# A minibinder at the strand and helices of GvpO

The target was the gas vesicle protein GvpO from Bacillaceae: MKTEEIISTTKDYFREYLAPVHRITAITSRGKNWEVGVEVIEEKEYMKRYGRDQLIGTYLVRLDEDLEVTSFERTSLRKRTSTSIHGEEEAE

The starting design was a minibinder of 90 residues: SKELIKRLTTRVIMEMAAGNPGFEGPVDVKDMKKRHKRYVKKYGGLKAFVYRVARSLTKKEYPNLSDKEVDKLAKEVAEELEPVLKKLLQ

Predicted structure:
Amino acid sequence: MKTEEIISTTKDYFREYLAPVHRITAITSRGKNWEVGVEVIEEKEYMKRYGRDQLIGTYLVRLDEDLEVTSFERTSLRKRTSTSIHGEEEAE
Amino acid sequence: SKELIKRLTTRVIMEMAAGNPGFEGPVDVKDMKKRHKRYVKKYGGLKAFVYRVARSLTKKEYPNLSDKEVDKLAKEVAEELEPVLKKLLQ
């Protein structure tokens, strides 16, 4: 099915060339093309080590009618709420 | 360590594909491939290009490491990433 192929292609692209997908948030048909909403937990291990908030990156990914990724854009980068203090490299 | 190499490798992939964490606007995959091919030519090879990016990022992420430590990590990251990015640029 198209939806399953879109999800699989997007997850594979992110796993290989960006960062593993946390979840797919939307799949939208745009004529013959597709737009896919993706969330990624960015730098999770890095943020833990330095005491910084975990970051969530939201991406808009475009696929053509052959389901090839043609573009991607990080549309937001936000912190989760945290009381932790900054790590050594950023605390001074 | 192997864990640090994997973490830096992931960061380099993201830096090369999407730019820095504060980047704006869409990344066109075709244009990205063209940019990377130009840099590969400029620096004399894919491994050399990857090494340069990895070195810069390692210095940024770990400013307390000596130049020798940075160079060693960047070389190891470049070795890890070259096969992956070779496929991407085909």

The site on GvpO had three parts. A strand ran from Thr70 to Arg74 and carried Phe72, with Val69 just before it and Tyr59 on another strand. A helix near the amino terminus presented Tyr13, Glu16, Tyr17 and Leu18. An acidic patch comprised Glu42 and Glu43 in a loop and Glu45, beside Tyr46, in a helix.

All structures and binding outcomes described here were computed, and none of the binders was made or assayed. In each round, one or two mutations were applied to the binder, and the variant was compared with the running best.

## The binder's loop and helices

Round 1 introduced p.Val27Ala in the loop between binder helices 1 and 2. The starting design had no reliable placement on the target, so no contacts could be assigned to any of its residues. The variant ranked lower. It could not be placed reliably either, which left the cost of shortening this side chain unexplained.

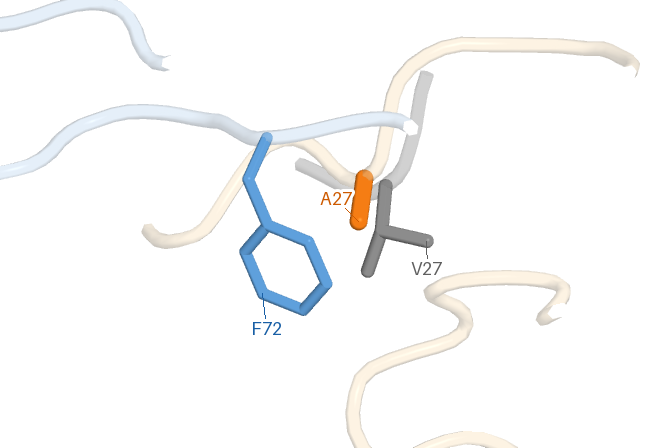
The p.Val27Ala mutation is shown with target Phe72, with the old side chain in gray, the new one in orange and the target in blue. Each close-up shows one of several predicted models, with close polar atoms joined by dashes; a bond that most other predictions lack is treated as absent in the text.

Round 2 applied p.Asp28Tyr + p.Val29Glu where the loop entered helix 2, removing one negative charge and adding another next door. Predicted binding was weaker. The binding mode remained uncertain, and the effects of the two mutations could not be separated.

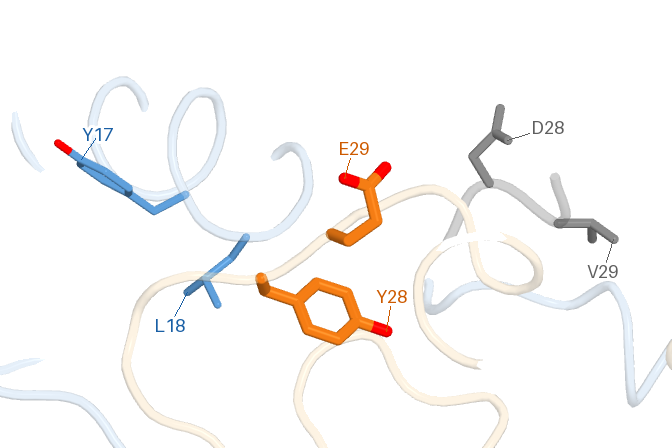
The p.Asp28Tyr + p.Val29Glu pair appears with target Tyr17 and Leu18, the old binder overlaid on the new pose.

In round 3, p.Arg7Val exchanged a long, positively charged side chain in helix 1 for a short, branched one. The variant scored about level with the starting design and was not kept. It too lacked a well-defined interface.

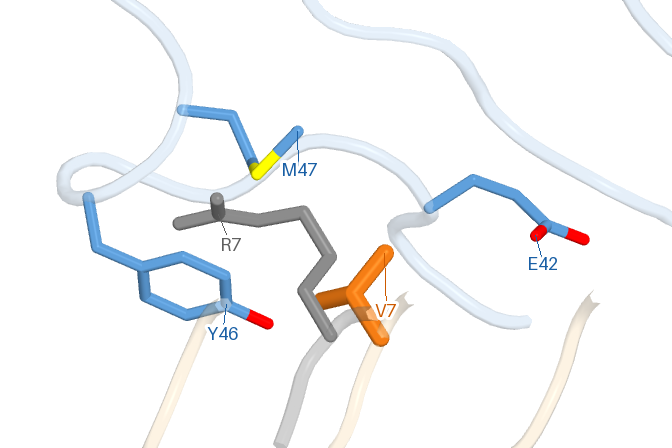
Target Glu42, Tyr46 and Met47 are drawn with p.Arg7Val in an overlay of the two binders.

Round 4 tested p.Val29Ile, which enlarged a hydrophobic side chain in helix 2 by one carbon. By the model, this binder was less likely to bind. No dependable structure of the complex was available to explain why.

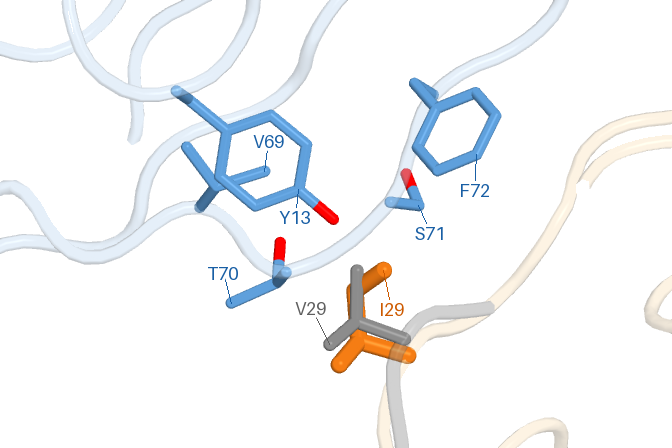
The p.Val29Ile mutation is shown with target Tyr13 and Val69 through Phe72.

Round 5 removed a positive charge from helix 4 with p.Lys87Val. The result scored below the starting design. Valine generally suits helices less well than lysine, which may have contributed, but the placement on GvpO was again unresolved.

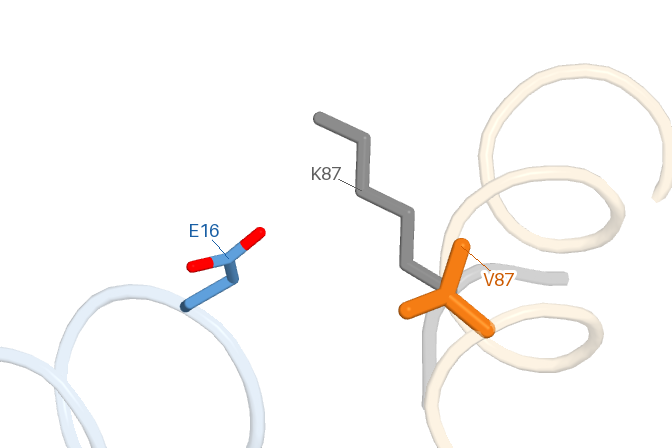
The p.Lys87Val mutation is drawn with target Glu16.

Round 6 placed a large aromatic side chain in helix 1 through p.Arg7Trp. Predicted binding was essentially unchanged, and the starting design remained the running best. Like valine at this position, tryptophan yielded no clear binding mode.

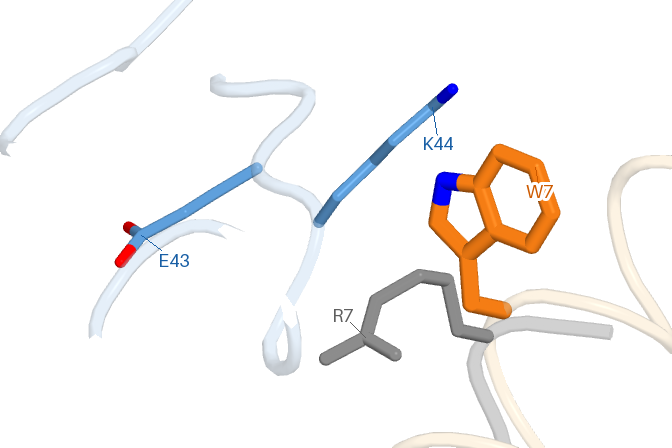
An overlay shows p.Arg7Trp with target Glu43 and Lys44.

## The acidic patch and the Phe72 strand

Round 7 made p.Glu61His in helix 3, replacing an acidic residue whose partners, if any, were unknown. The variant ranked far higher and became the running best. The binder now had a defined position on GvpO, in which His61 just grazed target Glu45. So slight a contact seemed insufficient to explain so large a gain. More plausibly, glutamate had been repelled by the target's acidic patch, and a mostly neutral histidine allowed the surfaces to meet.

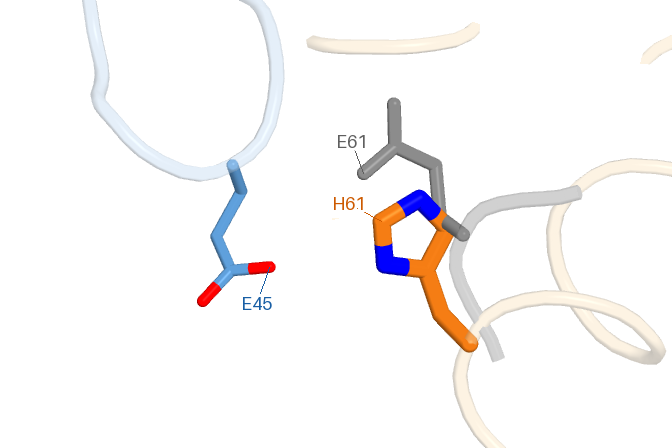
The p.Glu61His mutation appears with target Glu45, the old binder superposed on the new pose.

Round 8 combined p.Phe23His + p.Lys60Phe. In the binder's loop, Phe23 had rested against target Leu18 and Phe72 and formed a main-chain hydrogen bond with the backbone of target Arg74. Lys60, in helix 3, had no consistent partner. Predicted binding was much weaker. His23 kept only a marginal contact with target Arg74, while binder Phe60 met target Glu92 and binder Arg11 reached target Leu18. A smaller, polar ring probably suited the hydrophobic surface poorly, although the mutation at position 60 may have shared the cost.

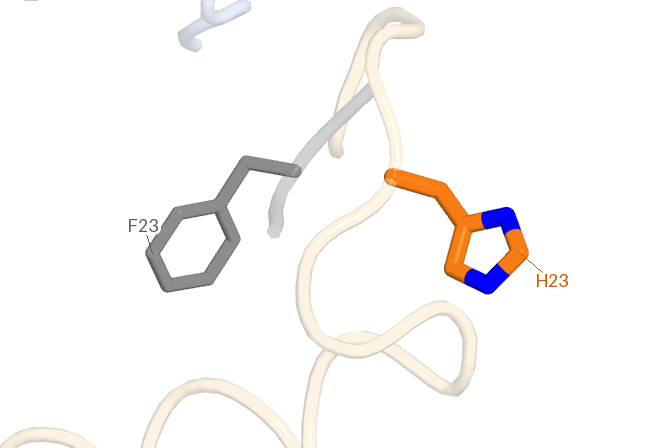
The p.Phe23His mutation is shown in an overlay, with no target residue near enough to draw.

Round 9 examined p.Val27Ser in the same loop. Val27 had engaged target Phe72 through both packing and a hydrogen bond between their backbones. The variant scored far below the running best and could no longer be positioned with confidence. Serine retains the same backbone groups, so the likely loss was valine's nonpolar bulk and its preference for an extended conformation. That reading also fitted the result with alanine in round 1.

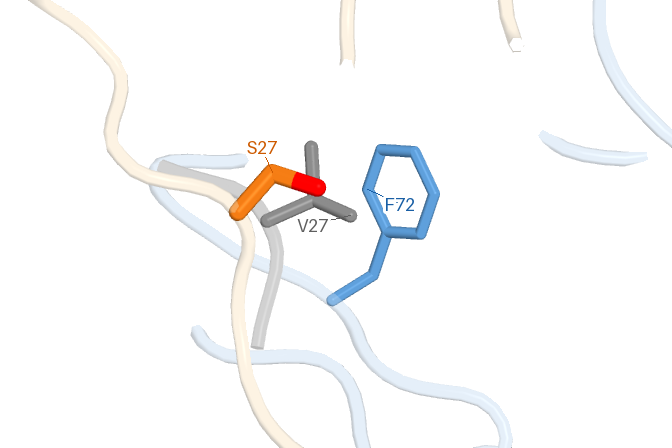
Target Phe72 is drawn with p.Val27Ser, the variant superposed on the earlier pose.

In round 10, p.Leu4Met altered a helix 1 residue that had lain against target Glu45. The model made this variant far less likely to bind, and its orientation on the target became uncertain. Branched leucine may have fitted more snugly than flexible methionine, but that contact alone did not explain the size of the effect.

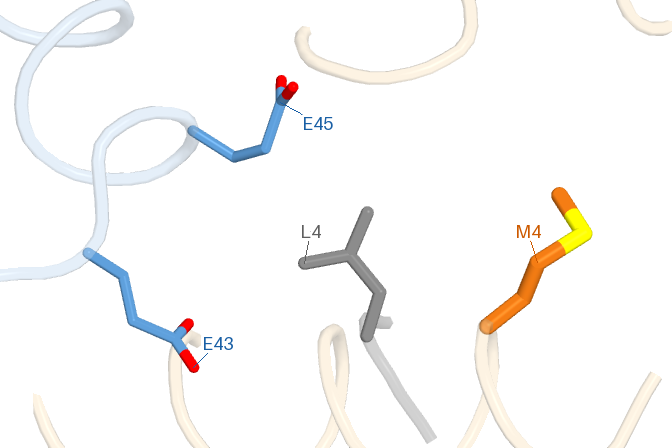
The p.Leu4Met mutation is overlaid on the earlier pose with target Glu43 and Glu45.

Round 11 introduced p.Phe23Met, changing only the loop residue that covered target Leu18 and Phe72 and bonded to the backbone of target Arg74. The variant ranked lower and was set aside. Met23 preserved both the packing partners and the hydrogen bond, so the difference presumably lay in the quality of the fit. A flat, rigid ring may have covered this surface better than a flexible chain.

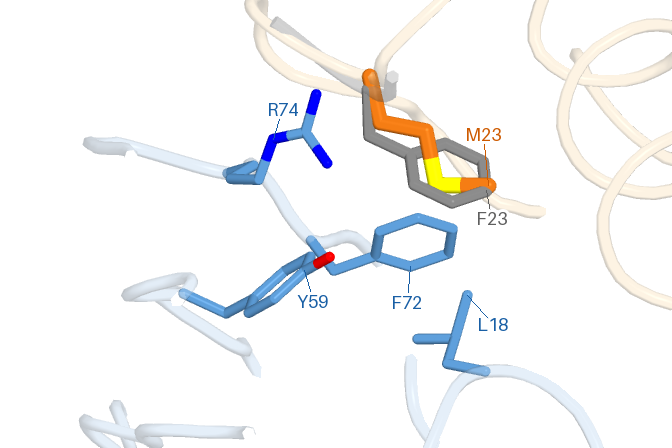
The p.Phe23Met mutation is shown among target Leu18, Tyr59, Phe72 and Arg74.

## The Tyr17 helix and the neighbouring strand

Round 12 made p.Leu88Phe in helix 4, where leucine had contacted target Tyr13 and Tyr17. Predicted binding was stronger, and the mutation joined His61 in the running best. Phe88 lay against target Tyr17 and formed a hydrogen bond to it through the backbone. Elsewhere, binder His61 settled against target Glu45, and binder Lys87 gained a salt bridge with target Glu16. The benefit may therefore have come from a small adjustment across the interface as much as from the ring itself.

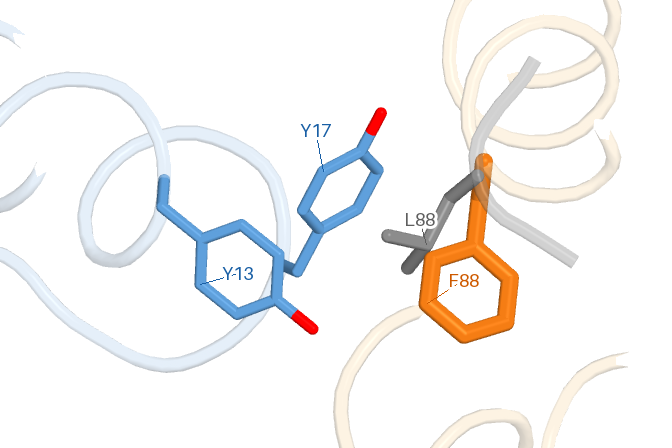
The p.Leu88Phe mutation is drawn with target Tyr13 and Tyr17.

Round 13 paired p.Ile13Leu + p.His61Glu. Ile13, in helix 1, had made no lasting contact, whereas His61 had leaned on target Glu45. This design ranked far lower. The binder shifted, bringing Leu13 onto target Tyr17 and leaving Glu61 without a stable partner. Binder Thr10 moved from target Tyr17 to Ala19, and binder Met14 and Phe23 gained packing with target Leu18 and Arg74, respectively. At the acidic patch, binder Leu8 left target Glu45, and binder Arg11 lost its salt bridge to target Glu42. Renewed charge repulsion would agree with round 7, although a contribution from Leu13 could not be excluded.

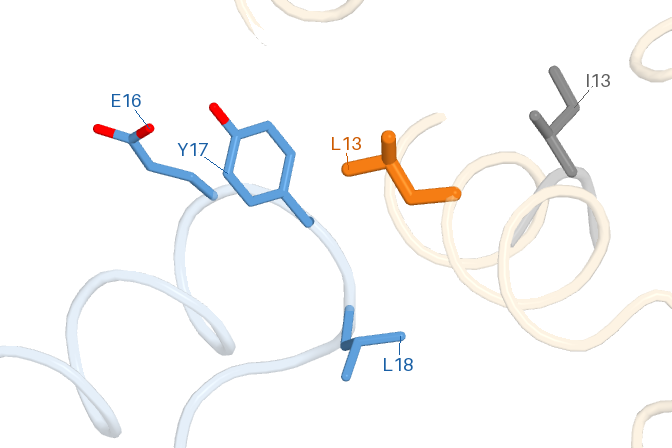
An overlay shows p.Ile13Leu with target Glu16, Tyr17 and Leu18.

In round 14, p.Phe23Trp + p.Met32Arg changed a loop residue and a helix 2 residue that had both pressed against target Phe72. Phe23 had also held its contacts with target Leu18 and Arg74. The pair scored far below the running best, and no trustworthy pose remained. An oversized ring, a charge beside a hydrophobic surface, or both could have been responsible.

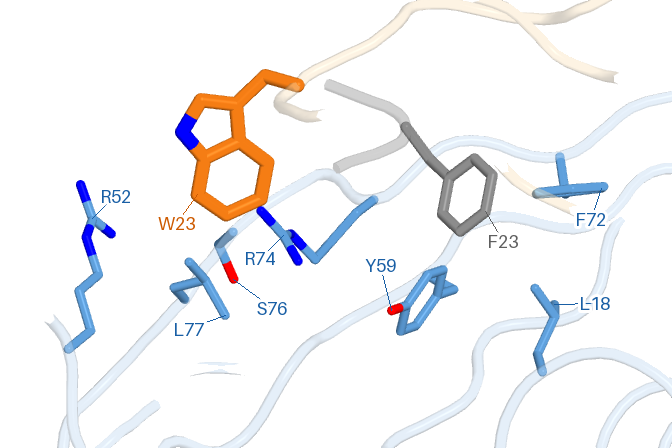
The p.Phe23Trp mutation is overlaid on the earlier pose among target residues including Leu18, Tyr59, Phe72 and Arg74.

Round 15 tested p.Met14Phe + p.Val29Met. Met14, in helix 1, had touched target Tyr17. Val29 had nestled among target Val69, Thr70 and Phe72, with its backbone hydrogen-bonded to that of Thr70. By the model, the variant was much less likely to bind. Both new residues kept the same partners, and only the salt bridge from binder Lys87 to target Glu16 disappeared, so the contacts explained little. Crowding was one possibility, since the larger isoleucine had also fared worse at position 29, but neither mutation was tested alone.

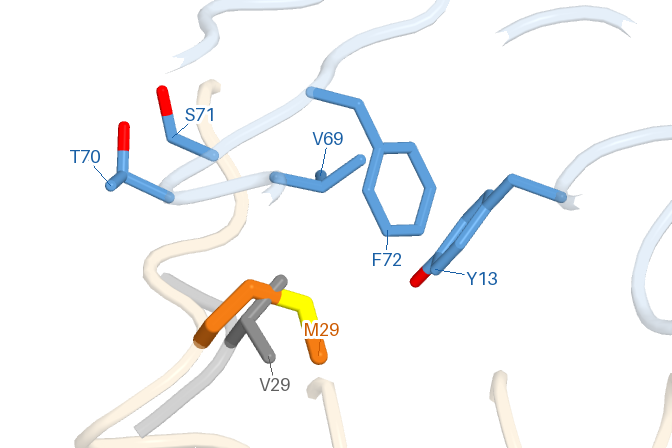
Target Tyr13 and Val69 through Phe72 are shown with p.Val29Met.

Round 16 applied p.Phe23Tyr + p.Lys60Glu. It added a hydroxyl to the ring lying on target Leu18 and Phe72, and reversed the charge of a helix 3 residue with no regular target contact. Predicted binding was far weaker. Neither new residue held a persistent contact, and binder Arg11 lost its hydrogen bond to target Tyr59, although binder Leu85 and Phe88 gained packing with target Tyr17 and Tyr13, respectively. The hydroxyl may have been difficult to bury, and Glu60 may have been repelled by the acidic patch. The double mutation could not distinguish these explanations.

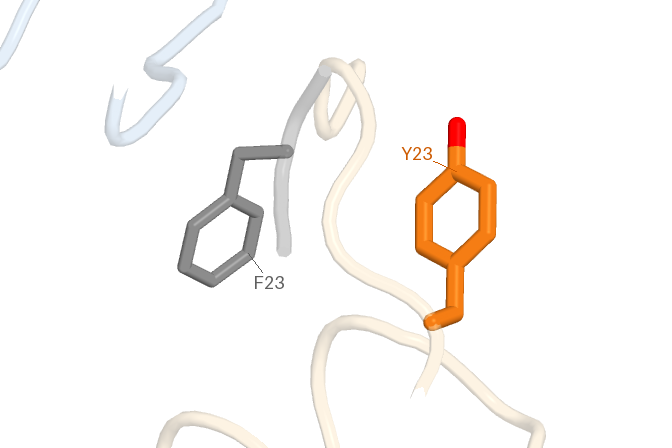
The p.Phe23Tyr mutation appears in an overlay, without any target residue in drawing range.

Round 17 combined p.Asp28Glu + p.Phe88Ala. Asp28, in the loop, had only brushed target Thr70 and Ser71, while Phe88 had provided packing and a backbone hydrogen bond to target Tyr17. The variant scored above the running best and replaced it. Glu28 touched the same residues just as lightly. Ala88 still met target Tyr17, but the hydrogen bond was gone, as was the salt bridge from binder Lys87 to target Glu16. These contacts did not account for the gain. Alanine's preference for helices or glutamate's longer reach might have helped, but neither could be credited separately.

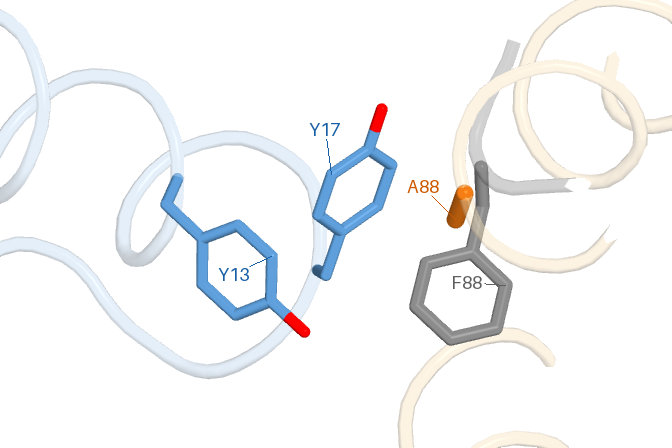
The p.Phe88Ala mutation is shown with target Tyr13 and Tyr17.

## The interface as a whole

The best design overall came from round 17 and ranked far higher than the start, from which it differed by p.Asp28Glu + p.Glu61His + p.Leu88Ala. Its interface was predicted with confidence.

Its sequence was: SKELIKRLTTRVIMEMAAGNPGFEGPVEVKDMKKRHKRYVKKYGGLKAFVYRVARSLTKKHYPNLSDKEVDKLAKEVAEELEPVLKKALQ

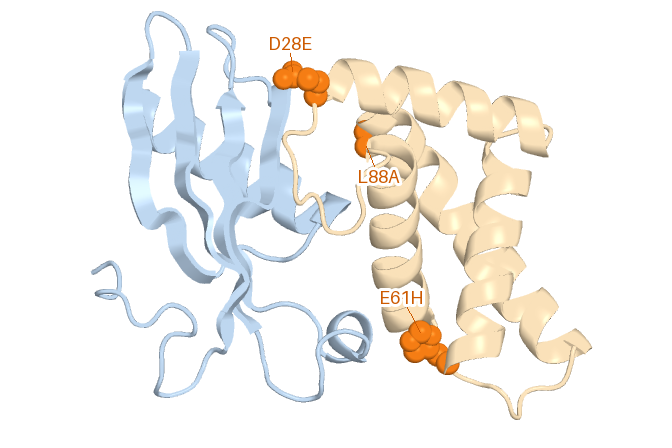
The final complex is shown with GvpO in pale blue, the binder in pale orange and the side chains that differ from the start as orange spheres.

Along the target's strand, the predictions favored backbone pairing supported by closely fitted hydrophobic side chains. Binder Phe23, Val27 and Val29 bonded to the backbones of target Arg74, Phe72 and Thr70, respectively. Binder Phe23, Val27 and Met32 covered target Phe72, and binder Glu24 formed a salt bridge with target Arg74. Phenylalanine at position 23 and valine at 27 and 29 were the residues to preserve. Every variant replacing them ranked lower, though several carried a second mutation.

At the target's Tyr17, the modelled interface relied on packing from binder Thr10, Met14, Val84 and Ala88. Position 88 accommodated both large and small nonpolar side chains, and the salt bridge to target Glu16 appeared dispensable.

At the acidic patch, binder Arg7 and Arg11 paired with target Glu43 and Glu42, respectively, while binder Leu8, Arg11 and Glu15 engaged target Tyr46. Here the predictions favored keeping leucine at binder position 4 and, above all, placing a largely neutral residue such as histidine at position 61, avoiding a negative charge opposite target Glu45.